The target was a bacterial bAvd-like domain-containing protein.

Target sequence: MVPIVHAITHVYKELYQLGKKLPKQDRYGMHRCITEVCLKSLKLAIEAALSVKQEKAPILKKLRVEIGVLKQLVRLLYELNRIPQKAYFGLEQQLCEISKMAGGWSKYADMHKTKGA

Starting nanobody, numbered sequentially along its chain: QVQLVESGGGLVQVGGSLRLSCVVSGSVSSLGFIGWYRQAPGKRREMVADIAMDDDINYAGSVKGRFTISRDNAKKTSYLQMNNVKPEDTGVYYCRLLYGDDYWGQGTQVTVSS

A model of the two together, with the target as the first chain:
């Protein structure tokens, strides 16, 4: 299994558990949006893994955008005092790791995207 | 922070074998994207082999069939098995990690003698 898929899955599990502790308005509002972006990130990571080498680069660019959005929304949730500092720092640390993985994978894909013609 | 240290270089006879290791230390969760490069004097650094997060492997044409790249994420180590070495394999071998930033080791010398 691709390491970034494992990492995103772990973030999804933590978001799920966090949502169980939130009031309904947050759970079905901003937390739901964050969870949907996380799931989209997971889909893109899997899609990149299953795609042929030449097709990975554009998929990985979309993945990096979704991870960026995810990081910003988690930060916003914290800034609005909807989650505690411990939860925020735990999620942020994992998202930074995921961002580094996606960046490296995207750079690799760019180096090899024209091979195979 | 993140450091890459190559080892296993040295003198090897034409047709012989050598195994290089690259140990990665620091805050790295996996060796998702790691590669080996080499540089002969007066030449630019060139890719020898690399391995992607999804285990896609690429070799330079000049080493295909003779060299094998691998990694062990648990040990944070990549290996380059060099078999049937030729004089043109002489050079300084570097490992490269793509993990947020682009990280390089300091290199290990491989010298192929007749």
């Amino acid at each position: 299994m691709v390491p970034i898929v494992h990492a995103i899955t772990h973030v999804y599990k933590e978001l799920y558990q966090l949502g169980k502790k939130l009031p309904k308005q947050d759970r079905y509002g901003m937390h739901r949006c964050i969870t949907e972006v996380c799931l989209k990130s997971l889909k893109l990571a899997i899609e990149a893994a299953l795609s042929v080498k030449q097709e990975k680069a554009p998929i990985l660019k979309k993945l990096r955008v979704e991870i960026g959005v995810l990081k910003q929304l988690v930060r916003l949730l914290y800034e609005l005092n909807r989650i505690p500092q411990k939860a925020y720092f735990g999620l942020e640390q994992q998202l930074c790791e995921i961002s580094k993985m996606a960046g490296g994978w995207s750079k690799y894909a760019d180096m090899h995207k024209t091979k195979g013609a | 922070q993140v450091q890459l240290v190559e080892s296993g270089g040295g003198l090897v006879q034409v047709g012989g074998s050598l195994r290089l290791s690259c140990v990665v230390s620091g805050s790295v969760s996996s060796l998702g994207f790691i590669g080996w490069y080499r540089q002969a004097p007066g030449k630019r650094r060139e890719m020898v082999a690399d391995i992607a997060m999804d285990d896609d492997i690429n070799y330079a044409g000049s080493v295909k069939g003779r060299f094998t790249i691998s990694r062990d994420n648990a040990k944070k180590t990549s290996y380059l098995q060099m078999n049937n070495v030729k004089p043109e394999d002489t050079g300084v071998y570097y490992c490269r990690l793509l993990y947020g930033d682009d990280y390089w080791g300091q290199g290990t010398q491989v010298t192929v003698s007749s």

All structures described here are computer models of the target with its binder, and every binding outcome is a prediction drawn from them.

## Round 1

Mutating the binder from S to A at position 27, A to R at 52 and D to H at 54 scored far below the starting design, which remained the reference. No reliable pose emerged. Binder A52 had rested against target Y108, and D54 had formed a salt bridge with target K56, so crowding and a lost charge pair were both plausible causes.

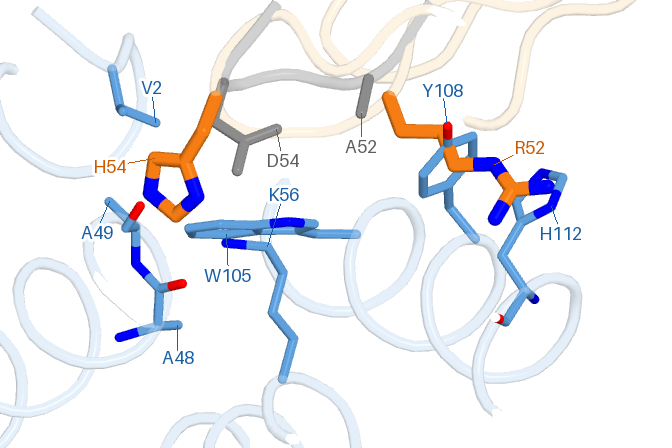
D to H at 54 and A to R at 52 are overlaid on the reference pose, with old side chains gray, new ones orange and target residues, including K56 and Y108, blue. Throughout, dashed lines are the polar contacts of just the one model drawn; the text counts only contacts that most of the models share.

## Round 2

D to Q at position 50, A to R at 52 and Y to E at 99 had a strongly negative predicted effect. The variant could not be placed with confidence. Besides enlarging position 52, it replaced hydrogen-bond partners of target H112 and E97.

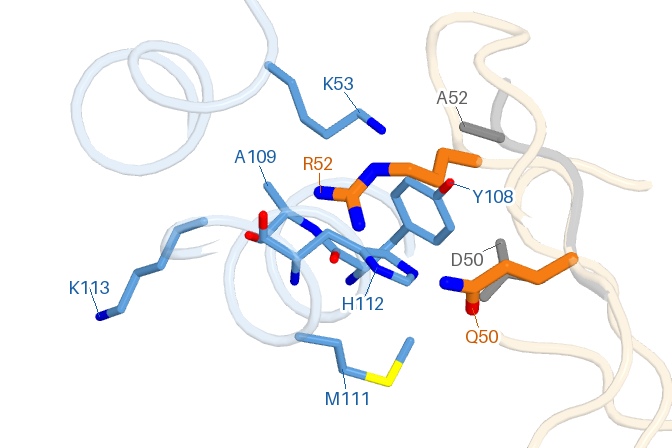
A to R at 52 and D to Q at 50 are overlaid on the reference pose near target Y108 and H112.

## Round 3

S to D at position 30, F to H at 33 and A to D at 52 were together predicted to be highly deleterious, leaving the pose uncertain. Binder S30 had touched target P3, while F33 and A52 met target Y108. These largely nonpolar partners may have suited the new residues poorly.

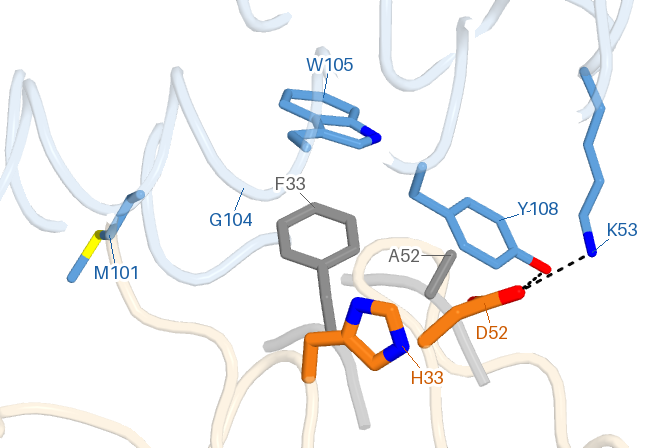
F to H at 33 and A to D at 52 appear near target W105 and Y108.

## Round 4

A to S at position 52, L to F at 98 and D to F at 102 scored above the reference and were carried forward. Binder S52 still met target Y108. In CDR3, F98 reached target G103 as well as G104 and K107, and F102 lay against K107, which aspartate had only grazed. Glycines leave a helix surface exposed, which may have suited a flat ring.

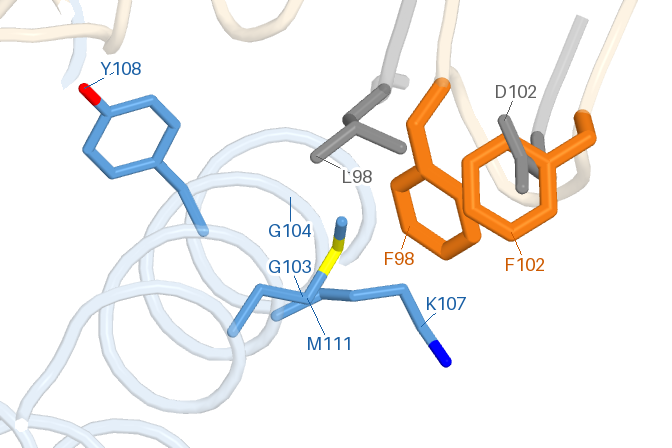
L to F at 98 and D to F at 102 appear near target G103, G104 and K107.

## Round 5

S to T at position 52 scored far below the new reference, with no dependable pose. Threonine adds just one methyl group, suggesting that the space beside target Y108 was too tight for a branched side chain.

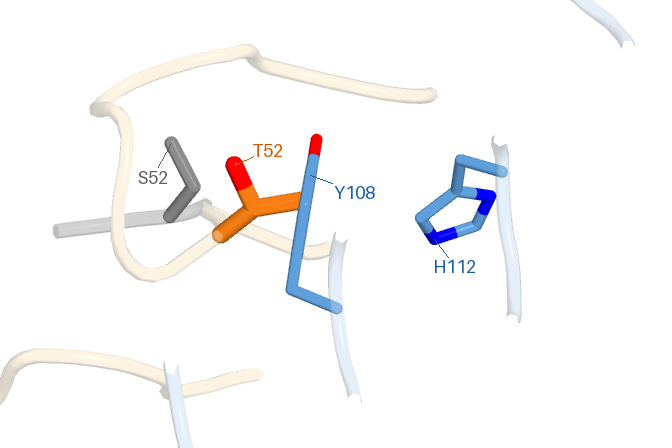
S to T at 52 is overlaid on the reference pose near target Y108 and H112.

## Round 6

For D to P at position 56, the predicted effect was strongly negative, and the pose was unresolved. The aspartate had formed a salt bridge with target K53 and hydrogen-bonded to target Y108 through both side chain and backbone. Proline lacks the charge and constrains the backbone, probably disrupting this CDR2 network.

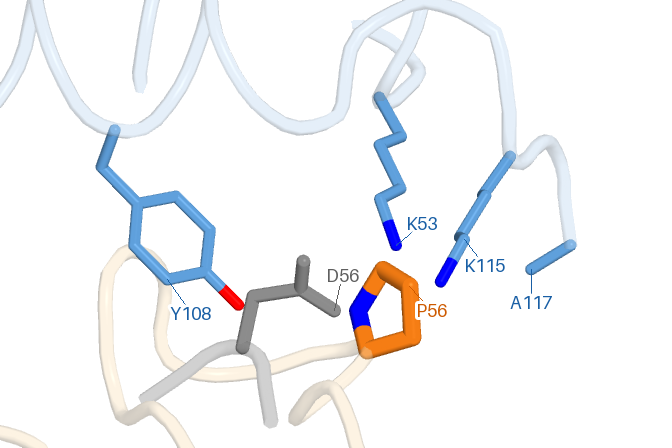
D to P at 56 is overlaid on the reference pose near target K53 and Y108.

## Round 7

F to L at position 98 was predicted to be highly deleterious. Leucine still reached target G104 and K107 but not G103, and binder F33 lost contact with target K107 and M111. This reversal isolated F98 as important to the round 4 design, perhaps because its ring covered more of the helix.

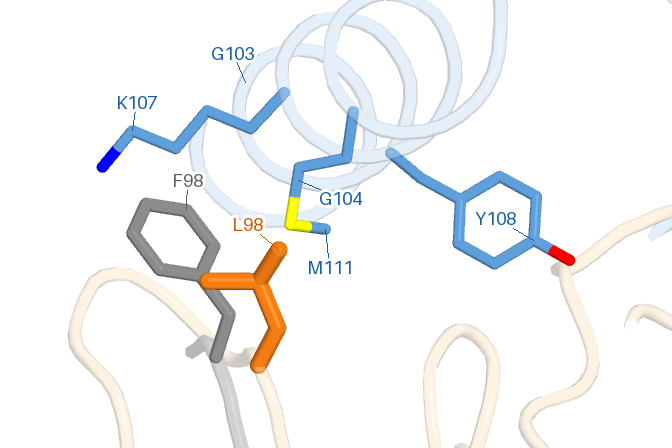
F to L at 98 appears near target G103, G104 and K107.

## Round 8

N to K at position 58 was predicted to be neutral and was not retained. Lysine kept the contact with target H112 but lost the hydrogen bond to target Y108, suggesting that this bond was dispensable.

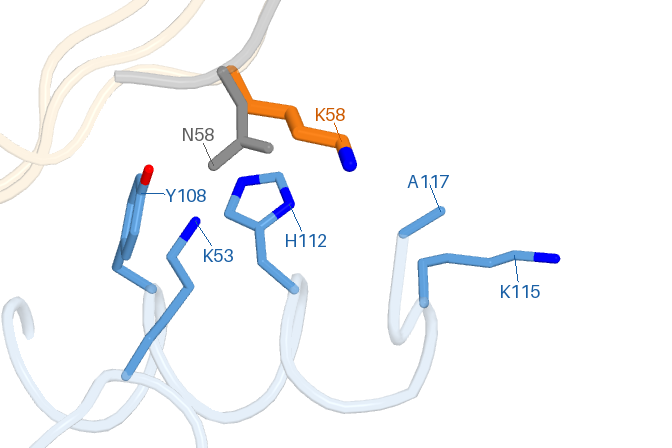
N to K at 58 appears near target Y108 and H112.

## Round 9

S to K at position 29 with F to E at 33 scored far below the reference and yielded no trustworthy pose. Binder S29 had hydrogen-bonded to target E97, and F33 had covered target G104, K107, Y108 and M111. Burying a charge there may have been costly, although either mutation could have been responsible.

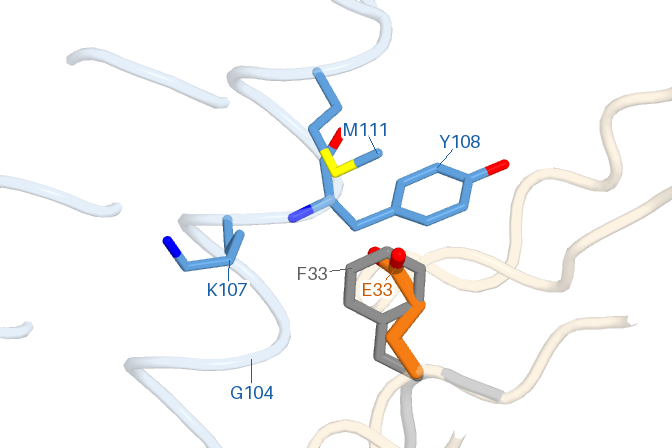
F to E at 33 is overlaid on the reference pose near target Y108 and M111.

## Round 10

Y to D at position 99 had a large negative predicted effect, and the binder's placement became uncertain. Tyrosine had hydrogen-bonded to target E97 and leaned on target K100. The shorter aspartate probably could not do both, and its charge may have repelled E97.

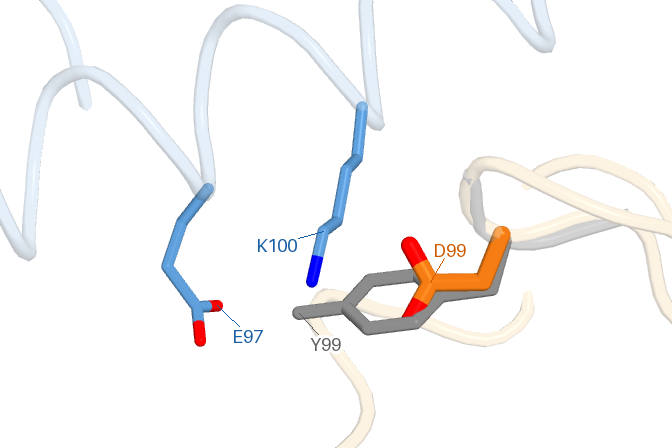
Y to D at 99 is overlaid on the reference pose near target E97 and K100.

## Round 11

Combining S to F at position 52 with F to L at 98 was predicted to be strongly deleterious, with no reliable pose. Leucine had already been costly alone, so any crowding of target Y108 by the new ring could not be judged separately.

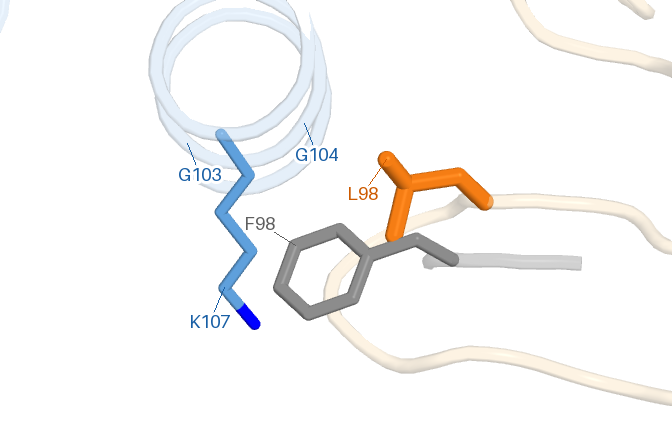
F to L at 98 is shown with target G103, G104 and K107.

## Round 12

D to F at position 50, S to Y at 52 and F to D at 102 scored far below the reference. No convincing complex emerged. Two rings replaced small residues beside target Y108, removing a hydrogen-bond partner of target H112, while the ring against target K107 was lost. Any of these changes could have contributed.

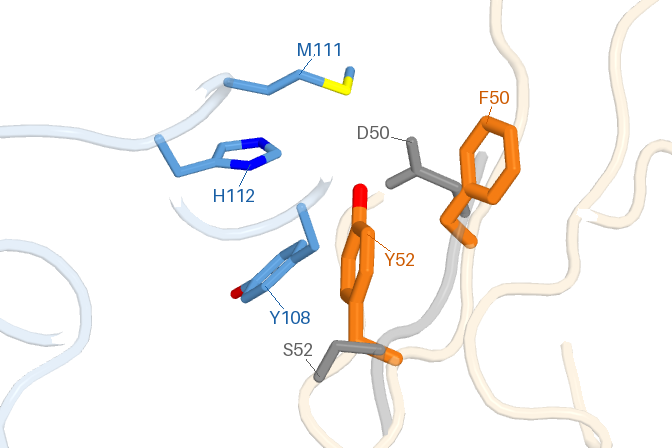
S to Y at 52 and D to F at 50 appear near target Y108, M111 and H112.

## Round 13

The predicted effect of G to Q at position 100 was strongly negative, and the pose was unresolved. Glycine had only brushed target K100, so the contacts did not explain the result.

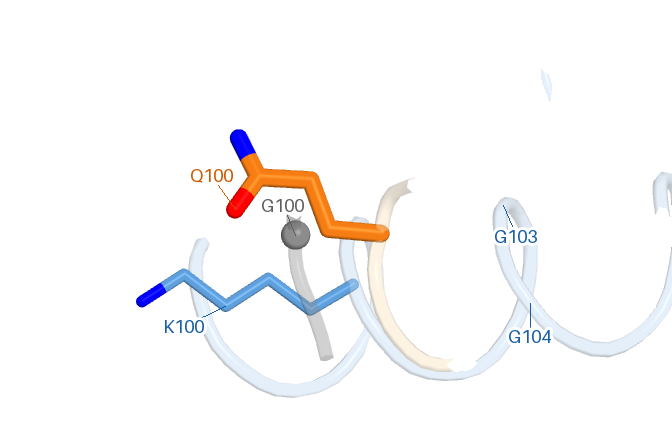
G to Q at 100 appears near target K100, G103 and G104.

## Round 14

S to N at position 52 with F to L at 98 was predicted to be highly deleterious, leaving no dependable pose. As in round 11, a larger residue beside target Y108 accompanied a leucine that could alone account for the decline.

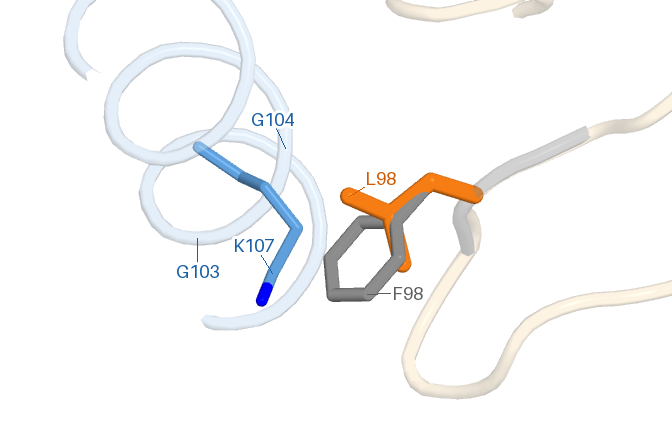
F to L at 98 is overlaid on the reference pose near target G103, G104 and K107.

## Round 15

F to V at position 33 was predicted to be beneficial, and this variant became the reference. Valine kept target Y108 and gained W105, giving up G104, K107 and M111. Binder D50 gained a hydrogen bond to target Y108, and binder S52 replaced D54 in bonding to target W105. The smaller side chain may have let CDR2 settle more favorably against these aromatic residues.

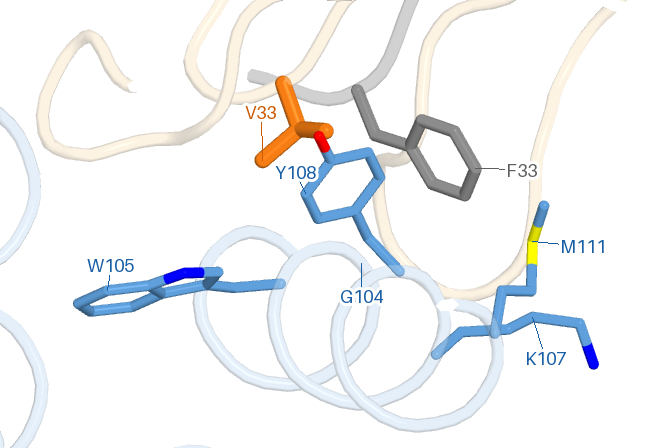
F to V at 33 appears near target W105, Y108 and M111.

## Round 16

Y to K at position 99 scored far below the reference and could not be placed reliably. Tyrosine had contacted target E97 and K100, hydrogen-bonding to the former. Since both charges had now fared poorly, the site probably favored the ring and hydroxyl over a charge pair.

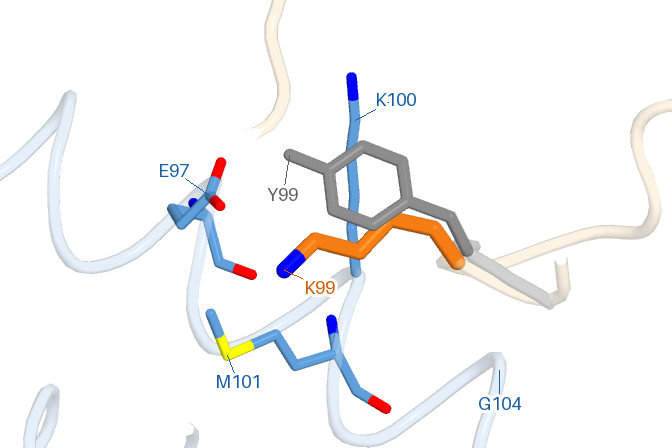
Y to K at 99 is overlaid on the reference pose near target E97 and K100.

## Round 17

S to L at position 30, F to I at 98 and Y to E at 99 had a strongly negative predicted effect. Binder position 30 lost target P3, and position 98 exchanged target G104 and Y108 for K107. Binder E99 still touched target K100, but neither it nor S29 hydrogen-bonded to target E97. Losing both rings was a likely cause, consistent with earlier single mutations.

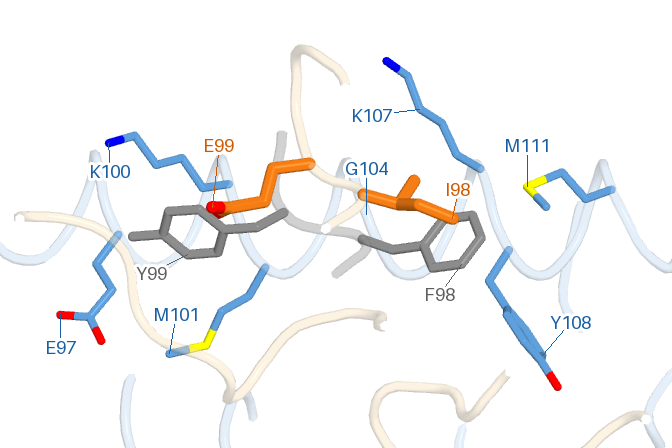
F to I at 98 and Y to E at 99 appear near target E97, K100 and K107.

## Round 18

G to N at position 32 with G to Q at 100 scored above the reference, and both were kept. Binder N32 met target P3, where glycine had made no steady contact. Binder Q100 lay against target K100 and retained their backbone hydrogen bond, though the one to target G104 was lost. Glutamine alone had been deleterious in round 13, so its effect apparently depended on N32, V33 or both.

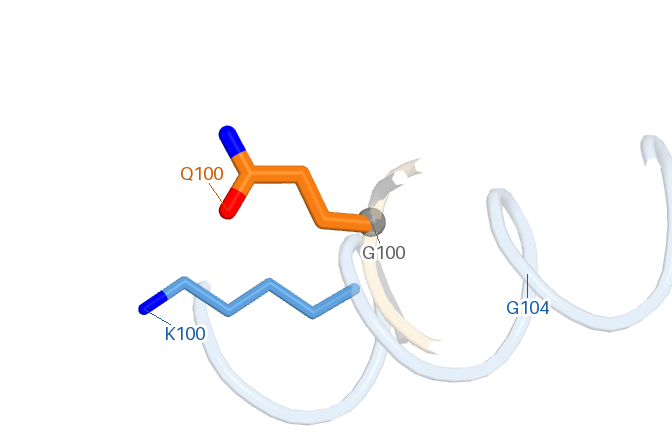
G to Q at 100 appears near target K100 and G104.

## The final design

The round 18 design was the best overall and scored far above the start, with a confidently modeled interface. It carried the new residues N32, V33, S52, F98, Q100 and F102.

Final sequence: QVQLVESGGGLVQVGGSLRLSCVVSGSVSSLNVIGWYRQAPGKRREMVADISMDDDINYAGSVKGRFTISRDNAKKTSYLQMNNVKPEDTGVYYCRLFYQDFYWGQGTQVTVSS

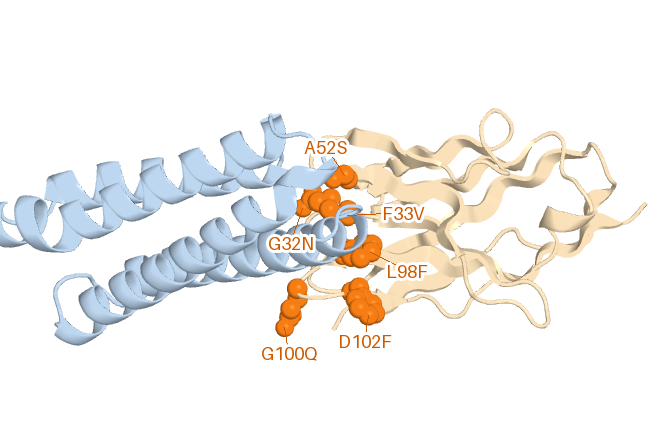
The final complex shows the target in pale blue and the binder in pale orange, with mutated side chains as orange spheres.

The predictions favored a binder fitted closely to the target's helical surface from E97 to M111. In CDR3, this meant aromatic residues: F98 over target G104, K107, Y108 and M111, and Y99 spanning target E97 and K100. Binder F102 and a salt bridge from D101 also engaged target K107, although neither was tested alone.

Around target W105 and Y108, the models preferred a compact hydrophobic valine at binder position 33 and a very small residue, serine or alanine, at 52. Acidic residues at 54 and 56 paired with target K56 and K53, while binder M53, never varied, covered a hydrophobic patch including target I4, M101 and W105. Position 58 tolerated lysine.

The predictions disfavored branching or bulk at 52, proline at 56, leucine at 98 and charge at 99, and they supported glutamine at 100 only alongside N32 and V33.